An antibody Fv against a cyanobacterial GajA/Old nuclease-like protein

The starting design was an antibody Fv modelled on a mostly helical surface of an endonuclease GajA/Old nuclease/RecF-like AAA domain-containing protein from Cyanophyceae.

Target sequence: MEKIEIKEFAGIKDITIEVKQINILIGPQASGKSIIAKLLYYFKNFIFEIMDAAEELKSVRDLNKEYQQKFKDYFPPSSWGNRNFSIRYYLNLDSIEISRKKPRLKLKHLT

Starting design: VH: QVQLQQSGTELVMPGASVKMSCKASGYGEADPPIHWVKQRPGQGLEWIGSIFKFFNFHSHNEKFKGKATLTVDESSSTAYMQLSSLTSEDSAVYFCSRPMRPTTGLAYWGQGTSVTVSS VL: DIVLTQSPAILSVSPGERVSFSCRASQNIGDYLHWYQQRTNESPRLIIKYSLAQDSGIPSRFSGSGSGTDFTLSINSVESEDIADYYCQQRYRKPYTFGGGTKLELK

The predicted pose of the binder on its target:
């Protein structure tokens, strides 16, 4: 099971998308569709790097800090909108949440 | 399998510009960031910058701002680096490279493009 | 910029000997250090990632250790194919700097 929930981010008020549906939404690049594809890339790679870190005995704490910075690099703060937001990505039993409760950005891995 | 094929040797005059290419081929599900690395004879490796076209994100080593311009043509999966105002210090081999994942080491390397700036 | 200092500049060893390469960072970089091998007239090849982990297809004689500021690459039994230059690189903070390299040669 793979889905993404987006609330109050980048002009998106509240949406939940199953990833099978995302193949239909990725046509010619347009505003909201491009953002969803970028978010999926971000979260999938974070989960893959967490799995790699476990196999390589690397600290996940450093990876979390790296991915918080990558979020700001990939999605400039000026593009987030003015509200607190949350985005949650689900892959099977795992979930990743990134949220902003001003002024803080938080990235959590939840099992 | 990912392969990075770079353009051929360049012999150029001081003050000129040169543009080199790095064509990605093989299996891939998303556009990866492309990194560029300089190696002068008898000297080590120097990171120039990276471009991640998918996010429209560029990073440069401050030393190469104004010297190196990075671009990508997504339709041909080709990255480019242009060097301007060439001097003898720009004579080097230039590699394109990419990581397997965003935080890992540079796992895939092109064969290098040799640039010689004649004096 | 984070400076990586590799020592020694040249290692001369006999086949079968153990060798160690040193890389020291000017500040704490956690595990964010990678090692590359570059044979003459070849591109760099990633051999150790995150200080400790072999990249795919790298012989088991290569190992890495360290964290923070002091890092070591080891070859426990040098073979002739290991003749190369070895570079460390940090990917903790831009610019992603390399060390000056250590040349491995056989006696």
């Amino acid at each position: 099971m793979e889905k993404i929930e987006i609330k109050e981010f980048a002009g998106i008020k509240d949406i939940t998308i199953e990833v099978k549906q995302i193949n239909i939404l990725i046509g010619p690049q347009a505003s909201g569709k491009s953002i969803i594809a970028k978010l999926l890339y971000y979260f999938k790679n974070f989960i893959f790097e967490i799995m790699d870190a476990a196999e390589e005995l690397k600290s996940v704490r450093d990876l979390n800090k790296e991915y918080q910075q990558k979020f700001k690099d990939y999605f400039p703060p000026s593009s987030w909108g003015n509200r607190n937001f949350s985005i949650r990505y689900y892959l099977n039993l795992d979930s990743i949440e990134i949220s902003r409760k001003k002024p803080r950005l938080k990235l959590k891995h939840l099992t | 399998q990912v392969q990075l094929q770079q353009s051929g040797t360049e012999l150029v005059m001081p003050g000129a510009s040169v543009k080199m290419s790095c064509k990605a081929s093989g299996y891939g599900e998303a556009d990866p960031p492309i990194h560029w690395v300089k190696q002068r004879p008898g000297q080590g490796l120097e990171w120039i910058g990276s471009i991640f076209k998918f996010f429209n994100f560029h990073s440069h080593n401050e030393k190469f701002k104004g010297k190196a311009t990075l671009t990508v043509d997504e339709s041909s999966s080709t990255a480019y680096m242009q060097l301007s105002s060439l001097t003898s210090e720009d004579s080097a081999v230039y590699f394109c490279s990419r990581p397997m994942r965003p935080t890992t080491g540079l796992a895939y390397w092109g064969q290098g493009t040799s640039v010689t700036v004649s004096s | 910029d984070i400076v990586l200092t590799q020592s020694p500049a040249i290692l001369s060893v006999s086949p079968g000997e153990r060798v160690s390469f040193s890389c020291r960072a000017s500040q704490n970089i956690g595990d964010y250090l990678h090692w590359y091998q570059q044979r003459t007239n070849e591109s760099p090849r990633l051999i150790i990632k995150y200080s400790l982990a072999q990249d795919s297809g790298i012989p088991s004689r290569f190992s890495g250790s360290g964290s923070g500021t002091d890092f070591t690459l080891s070859i426990n039994s040098v073979e002739s194919e290991d003749i190369a230059d070895y570079y460390c690189q940090q990917r903790y903070r831009k610019p992603y700097t390399f060390g000056g390299g250590t040349k491995l040669e056989l006696k």

Every structure and outcome here was computed by prediction, not measured in an assay. Residues are numbered sequentially along each chain.

In CDR-H2, heavy-chain F52, F54, F55 and F57 together covered target A37, K38, Y41, D73, Y74 and F75. In CDR-H3, heavy-chain R101 formed a salt bridge with target D52, P102 rested on target N45 and K70, and T103 hydrogen-bonded to target E49. The light chain met a largely acidic stretch that included target E56, D62 and E66.

The first candidate combined heavy-chain P32V with light-chain Y32S. The proline had no steady contact, while the tyrosine lay against target D62 and E66 and hydrogen-bonded to the backbone of D62 and L63. The pair ranked higher and was kept. The valine grazed target Y41 and the serine target E66, while heavy-chain D31 and P102 both gained contact with Y41. Better engagement of that ring may explain the gain, though neither substitution can be credited alone.

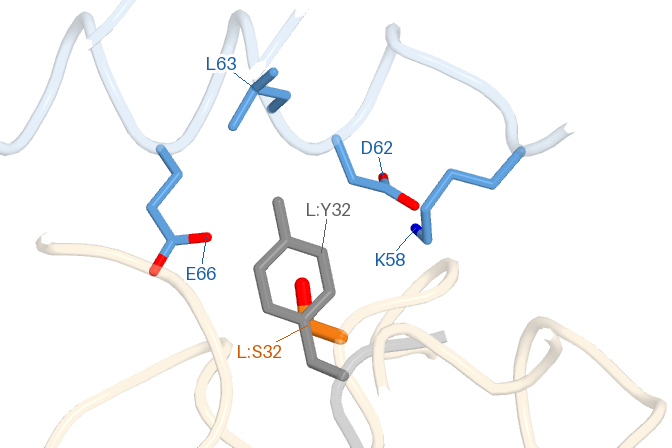
Light-chain Y32S, with the old side chain gray, the new one orange, and target K58, D62, L63 and E66 blue. Only one of the repeated predictions is pictured each time, with dashes for its possible hydrogen bonds; the discussion ignores those that don't recur across predictions.

Heavy-chain F52H and F55Y changed two rings that both touched target Y41 and Y74, with F55 also reaching target K38 and F75. This candidate ranked far lower than the best design so far. It could not be placed reliably, so the idea that this patch disfavors more polar rings remains an inference.

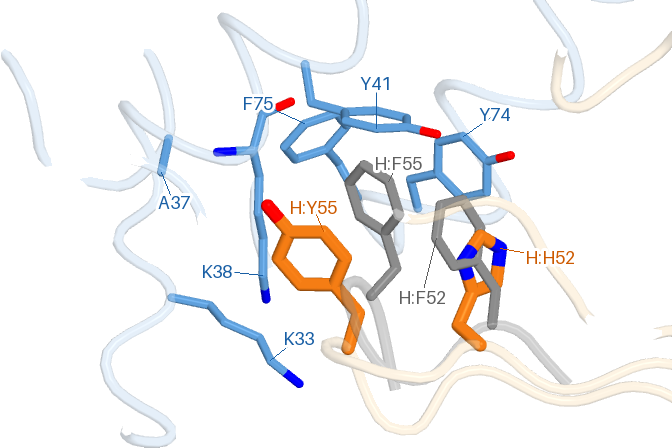
Heavy-chain F52H and F55Y laid onto the earlier pose, near target K38, Y41, Y74 and F75.

Light-chain K94T replaced a CDR-L3 lysine that formed a salt bridge with target D73 in the best design so far. It was predicted to improve binding and was carried forward. The threonine had no steady contact, and light-chain Y50 lost its hydrogen bond to target E49. These losses do not explain the gain.

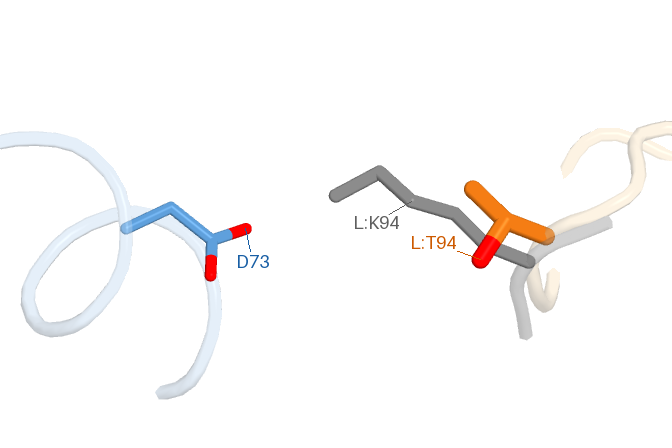
Light-chain K94T beside target D73.

Heavy-chain F54L and F55I came next. Both phenylalanines lay on target K38 and Y41, with F54 also meeting target A37, and F55 target Y74 and F75. The candidate came out far behind in the prediction, with no dependable binding position. Branched side chains probably could not reproduce the broad, flat contact of the rings.

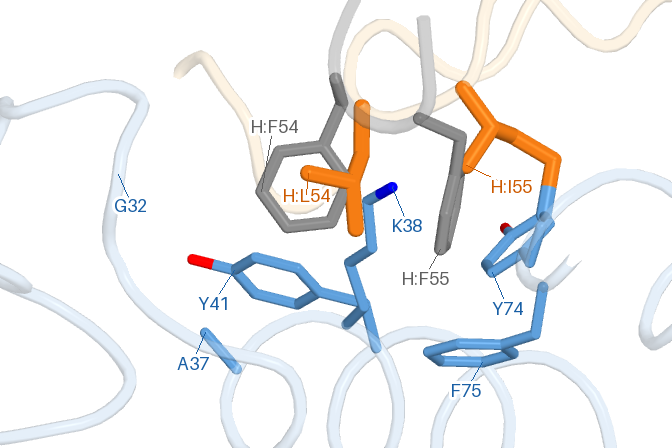
Heavy-chain F54L and F55I with target A37, K38, Y41, Y74 and F75.

Heavy-chain F52T was paired with light-chain G30Y, changing a ring that touched target Y41 and Y74 and a CDR-L1 glycine that brushed target D62. The pair ranked far lower. The Fv sat differently, with the new tyrosine against target D62, K65 and E66 and the threonine hardly reaching Y41. The added contact apparently could not make up for the missing ring.

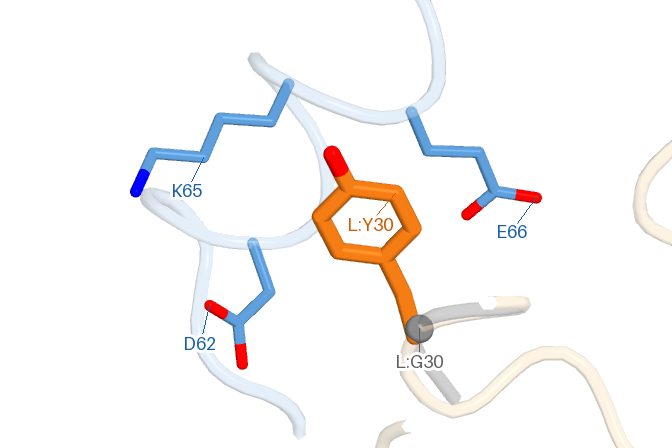
Light-chain G30Y with target D62, K65 and E66, the old binder laid onto the new pose.

Heavy-chain V32A and light-chain L52E altered residues that only grazed target Y41 and D52, respectively. The ranking was about level, and neither was kept. The alanine still brushed Y41, the glutamate found no steady partner, and light-chain D31 gained a salt bridge with target K58. Both substituted side chains seemed peripheral.

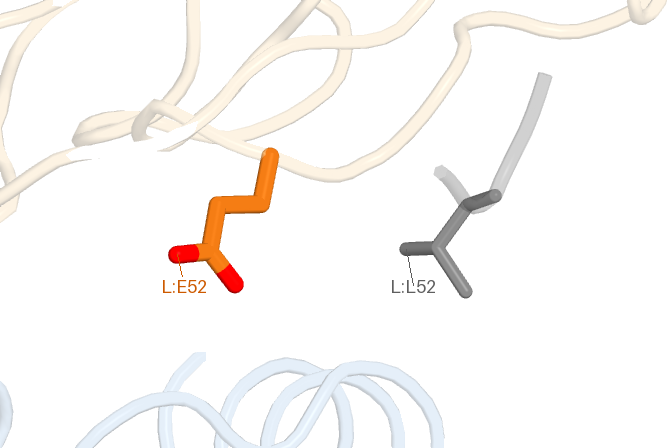
Light-chain L52E, the old binder laid onto the new pose, with no target residue close enough to draw.

Heavy-chain F55I alone removed the ring lying against target K38, Y41, Y74 and F75. It was predicted to impair binding severely. No trustworthy placement emerged, which suggests that this single ring helped to anchor the Fv.

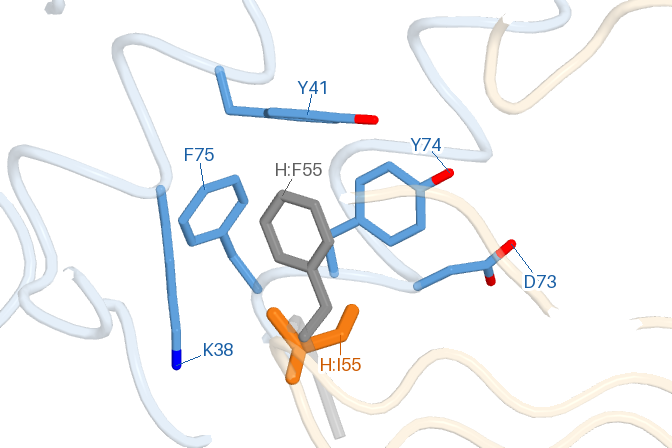
Heavy-chain F55I laid onto the earlier pose, among target K38, Y41, D73, Y74 and F75.

Heavy-chain D31E lengthened a CDR-H1 residue that made a backbone hydrogen bond to target Y41. The prediction was essentially unchanged, and aspartate stayed. Glutamate kept the bond and added contact with Y41. A bond made through the backbone may depend little on side-chain length.

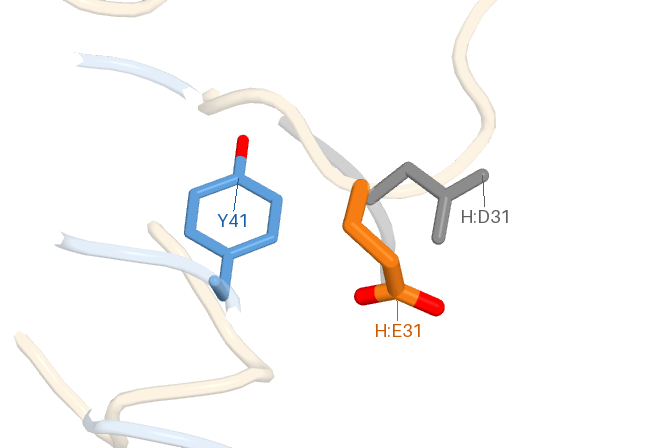
Heavy-chain D31E beside target Y41.

Heavy-chain P102L replaced the CDR-H3 proline, which by then rested on target Y41 and N45. This candidate came out ahead in the prediction and became the best design so far. The leucine lay against target Y41, Y67 and K70 and made a backbone hydrogen bond to target E49, while heavy-chain T103 gained contact with target L63. Leucine offers a longer hydrophobic reach and the backbone NH that proline lacks, and either could have helped.

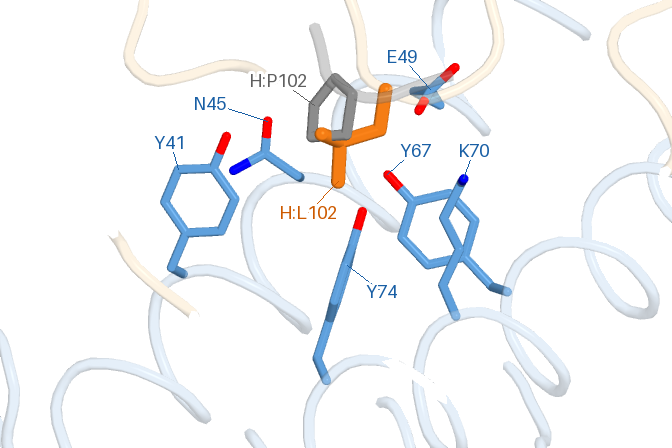
Heavy-chain P102L with target Y41, N45, E49, Y67, K70 and Y74.

Heavy-chain F52E with light-chain G30Y again changed the ring on target Y41 and Y74 and the glycine near target D62. The candidate ranked lower. The glutamate touched and hydrogen-bonded to Y74, and the tyrosine met target D62 and K65. Despite new backbone bonds elsewhere, heavy-chain positions 31, 52 and 102 all lost interactions with target Y41, and heavy-chain F55 lost target F75. A charge probably suited this aromatic patch poorly, although G30Y was never tested alone.

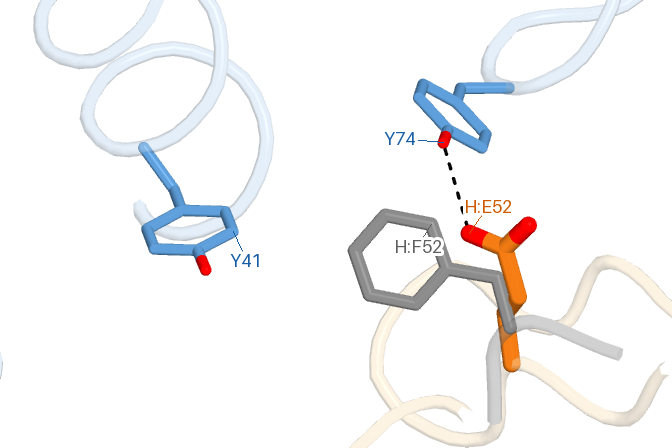
Heavy-chain F52E with target Y41 and Y74.

Heavy-chain F55I was then combined with light-chain D31S. The phenylalanine touched target K38, Y41, Y74 and F75, while the aspartate hydrogen-bonded to the backbone of target S59 and sat near the like charge of target D62. The pair came out behind in the prediction. The serine hydrogen-bonded to D62, and the isoleucine made a backbone bond to K38 but kept only K38 and Y74 as neighbors. Easing the repulsion apparently did not offset the lost aromatic contact.

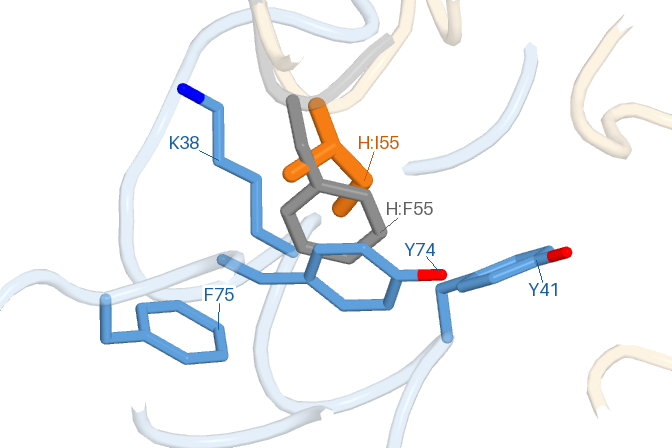
Heavy-chain F55I with target K38, Y41, Y74 and F75.

Heavy-chain F55I was also tried alone in the design carrying heavy-chain L102, removing the same ring contacts. It ranked far lower. The isoleucine reached all of the ring's former neighbors and made a backbone bond to target K38, but the Fv shifted: heavy-chain F54 lost target K38, and light-chain Y50 lost target K58. The ring's shape seemed to matter beyond which residues it touched.

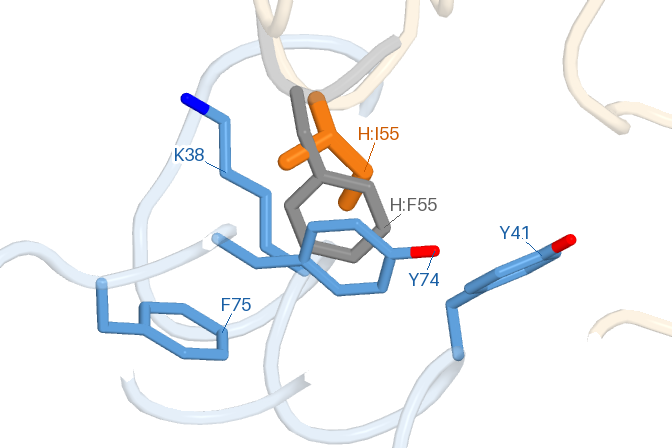
Heavy-chain F55I among target K38, Y41, Y74 and F75.

Light-chain D31S by itself replaced the aspartate bonded to target S59 and close to target D62. It ranked about the same and was not adopted. The serine hydrogen-bonded to D62 through both backbone and side chain, while light-chain Y50 lost contact with target K58. The gains and losses may have cancelled.

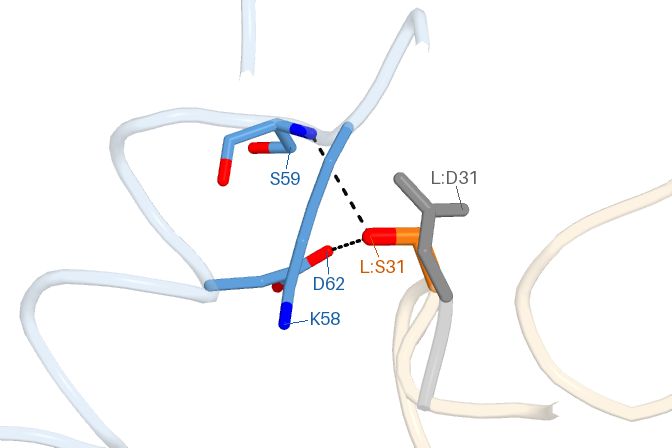
Light-chain D31S with target K58, S59 and D62.

Another candidate joined heavy-chain F55I, at the ring on target K38, Y41, Y74 and F75, to light-chain Y92F, at a CDR-L3 tyrosine without a steady contact. It was predicted to impair binding. The new phenylalanine touched target E66, and the isoleucine kept the ring's neighbors, adding a backbone bond to K38. However, heavy-chain F54 lost target K38 and heavy-chain L102 lost its bond to target E49, suggesting that the heavy-chain loops were less well seated.

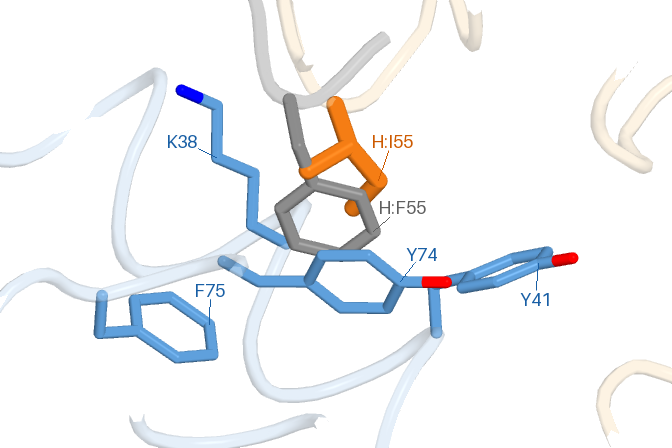
Heavy-chain F55I beside target K38, Y41, Y74 and F75.

Light-chain Y92F alone took the hydroxyl from that unengaged tyrosine. The ranking hardly moved, and tyrosine was retained. Here the phenylalanine made no steady contact either, pointing to heavy-chain F55I as the likely cause of the preceding loss.

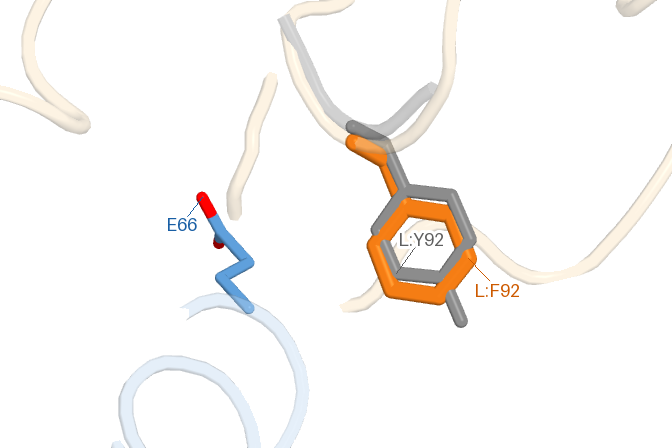
Light-chain Y92F with target E66.

Light-chain G30N added a side chain where glycine had skimmed target D62. It came out about even and was set aside. The asparagine rested against D62 and heavy-chain F54 gained target K33, but light-chain Y50 lost target K58. Extra contact at this edge seemed to offer little net benefit.

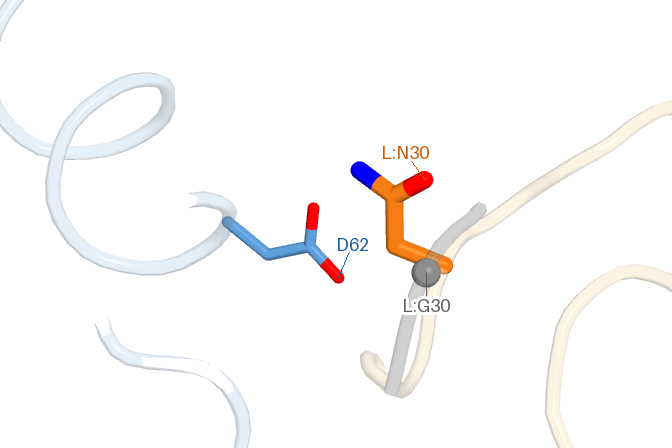
Light-chain G30N beside target D62.

The best design overall carried heavy-chain P32V and P102L with light-chain Y32S and K94T. It ranked far higher than the start, and its interface was predicted with confidence.

Final design: VH: QVQLQQSGTELVMPGASVKMSCKASGYGEADVPIHWVKQRPGQGLEWIGSIFKFFNFHSHNEKFKGKATLTVDESSSTAYMQLSSLTSEDSAVYFCSRPMRLTTGLAYWGQGTSVTVSS VL: DIVLTQSPAILSVSPGERVSFSCRASQNIGDSLHWYQQRTNESPRLIIKYSLAQDSGIPSRFSGSGSGTDFTLSINSVESEDIADYYCQQRYRTPYTFGGGTKLELK

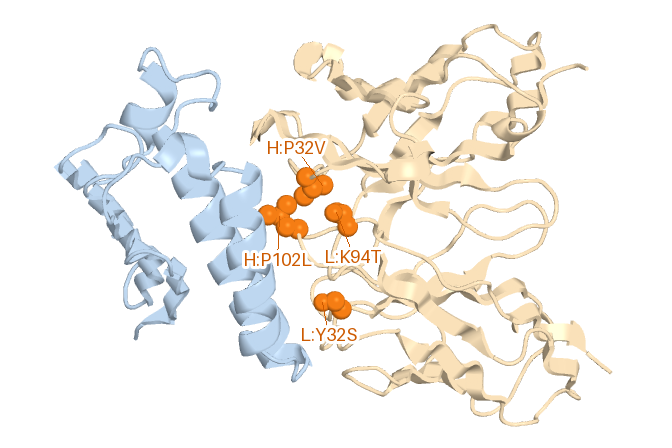
The final complex, with the target pale blue, the binder pale orange and side chains that differ from the start as orange spheres.

For this target, the predictions favored nonpolar aromatic rings over target K38, Y41, Y74 and F75. The evidence was most direct for heavy-chain F55, since heavy-chain F52 and F54 were changed only in combinations, all of which ranked lower. They also favored leucine over proline at heavy-chain 102, reaching target Y41, Y67 and K70 while its backbone bonded to target E49. On either side, heavy-chain R101 paired with target D52 and T103 bonded to target E49, though neither was varied.

In the light chain, the favored design had small polar residues at 32 and 94, the first introduced together with heavy-chain V32, while added contacts to target D62 brought no clear gain. The substitutions to avoid, by these predictions, were those that traded the CDR-H2 phenylalanines for branched, polar or charged side chains, even when a new hydrogen bond came in exchange.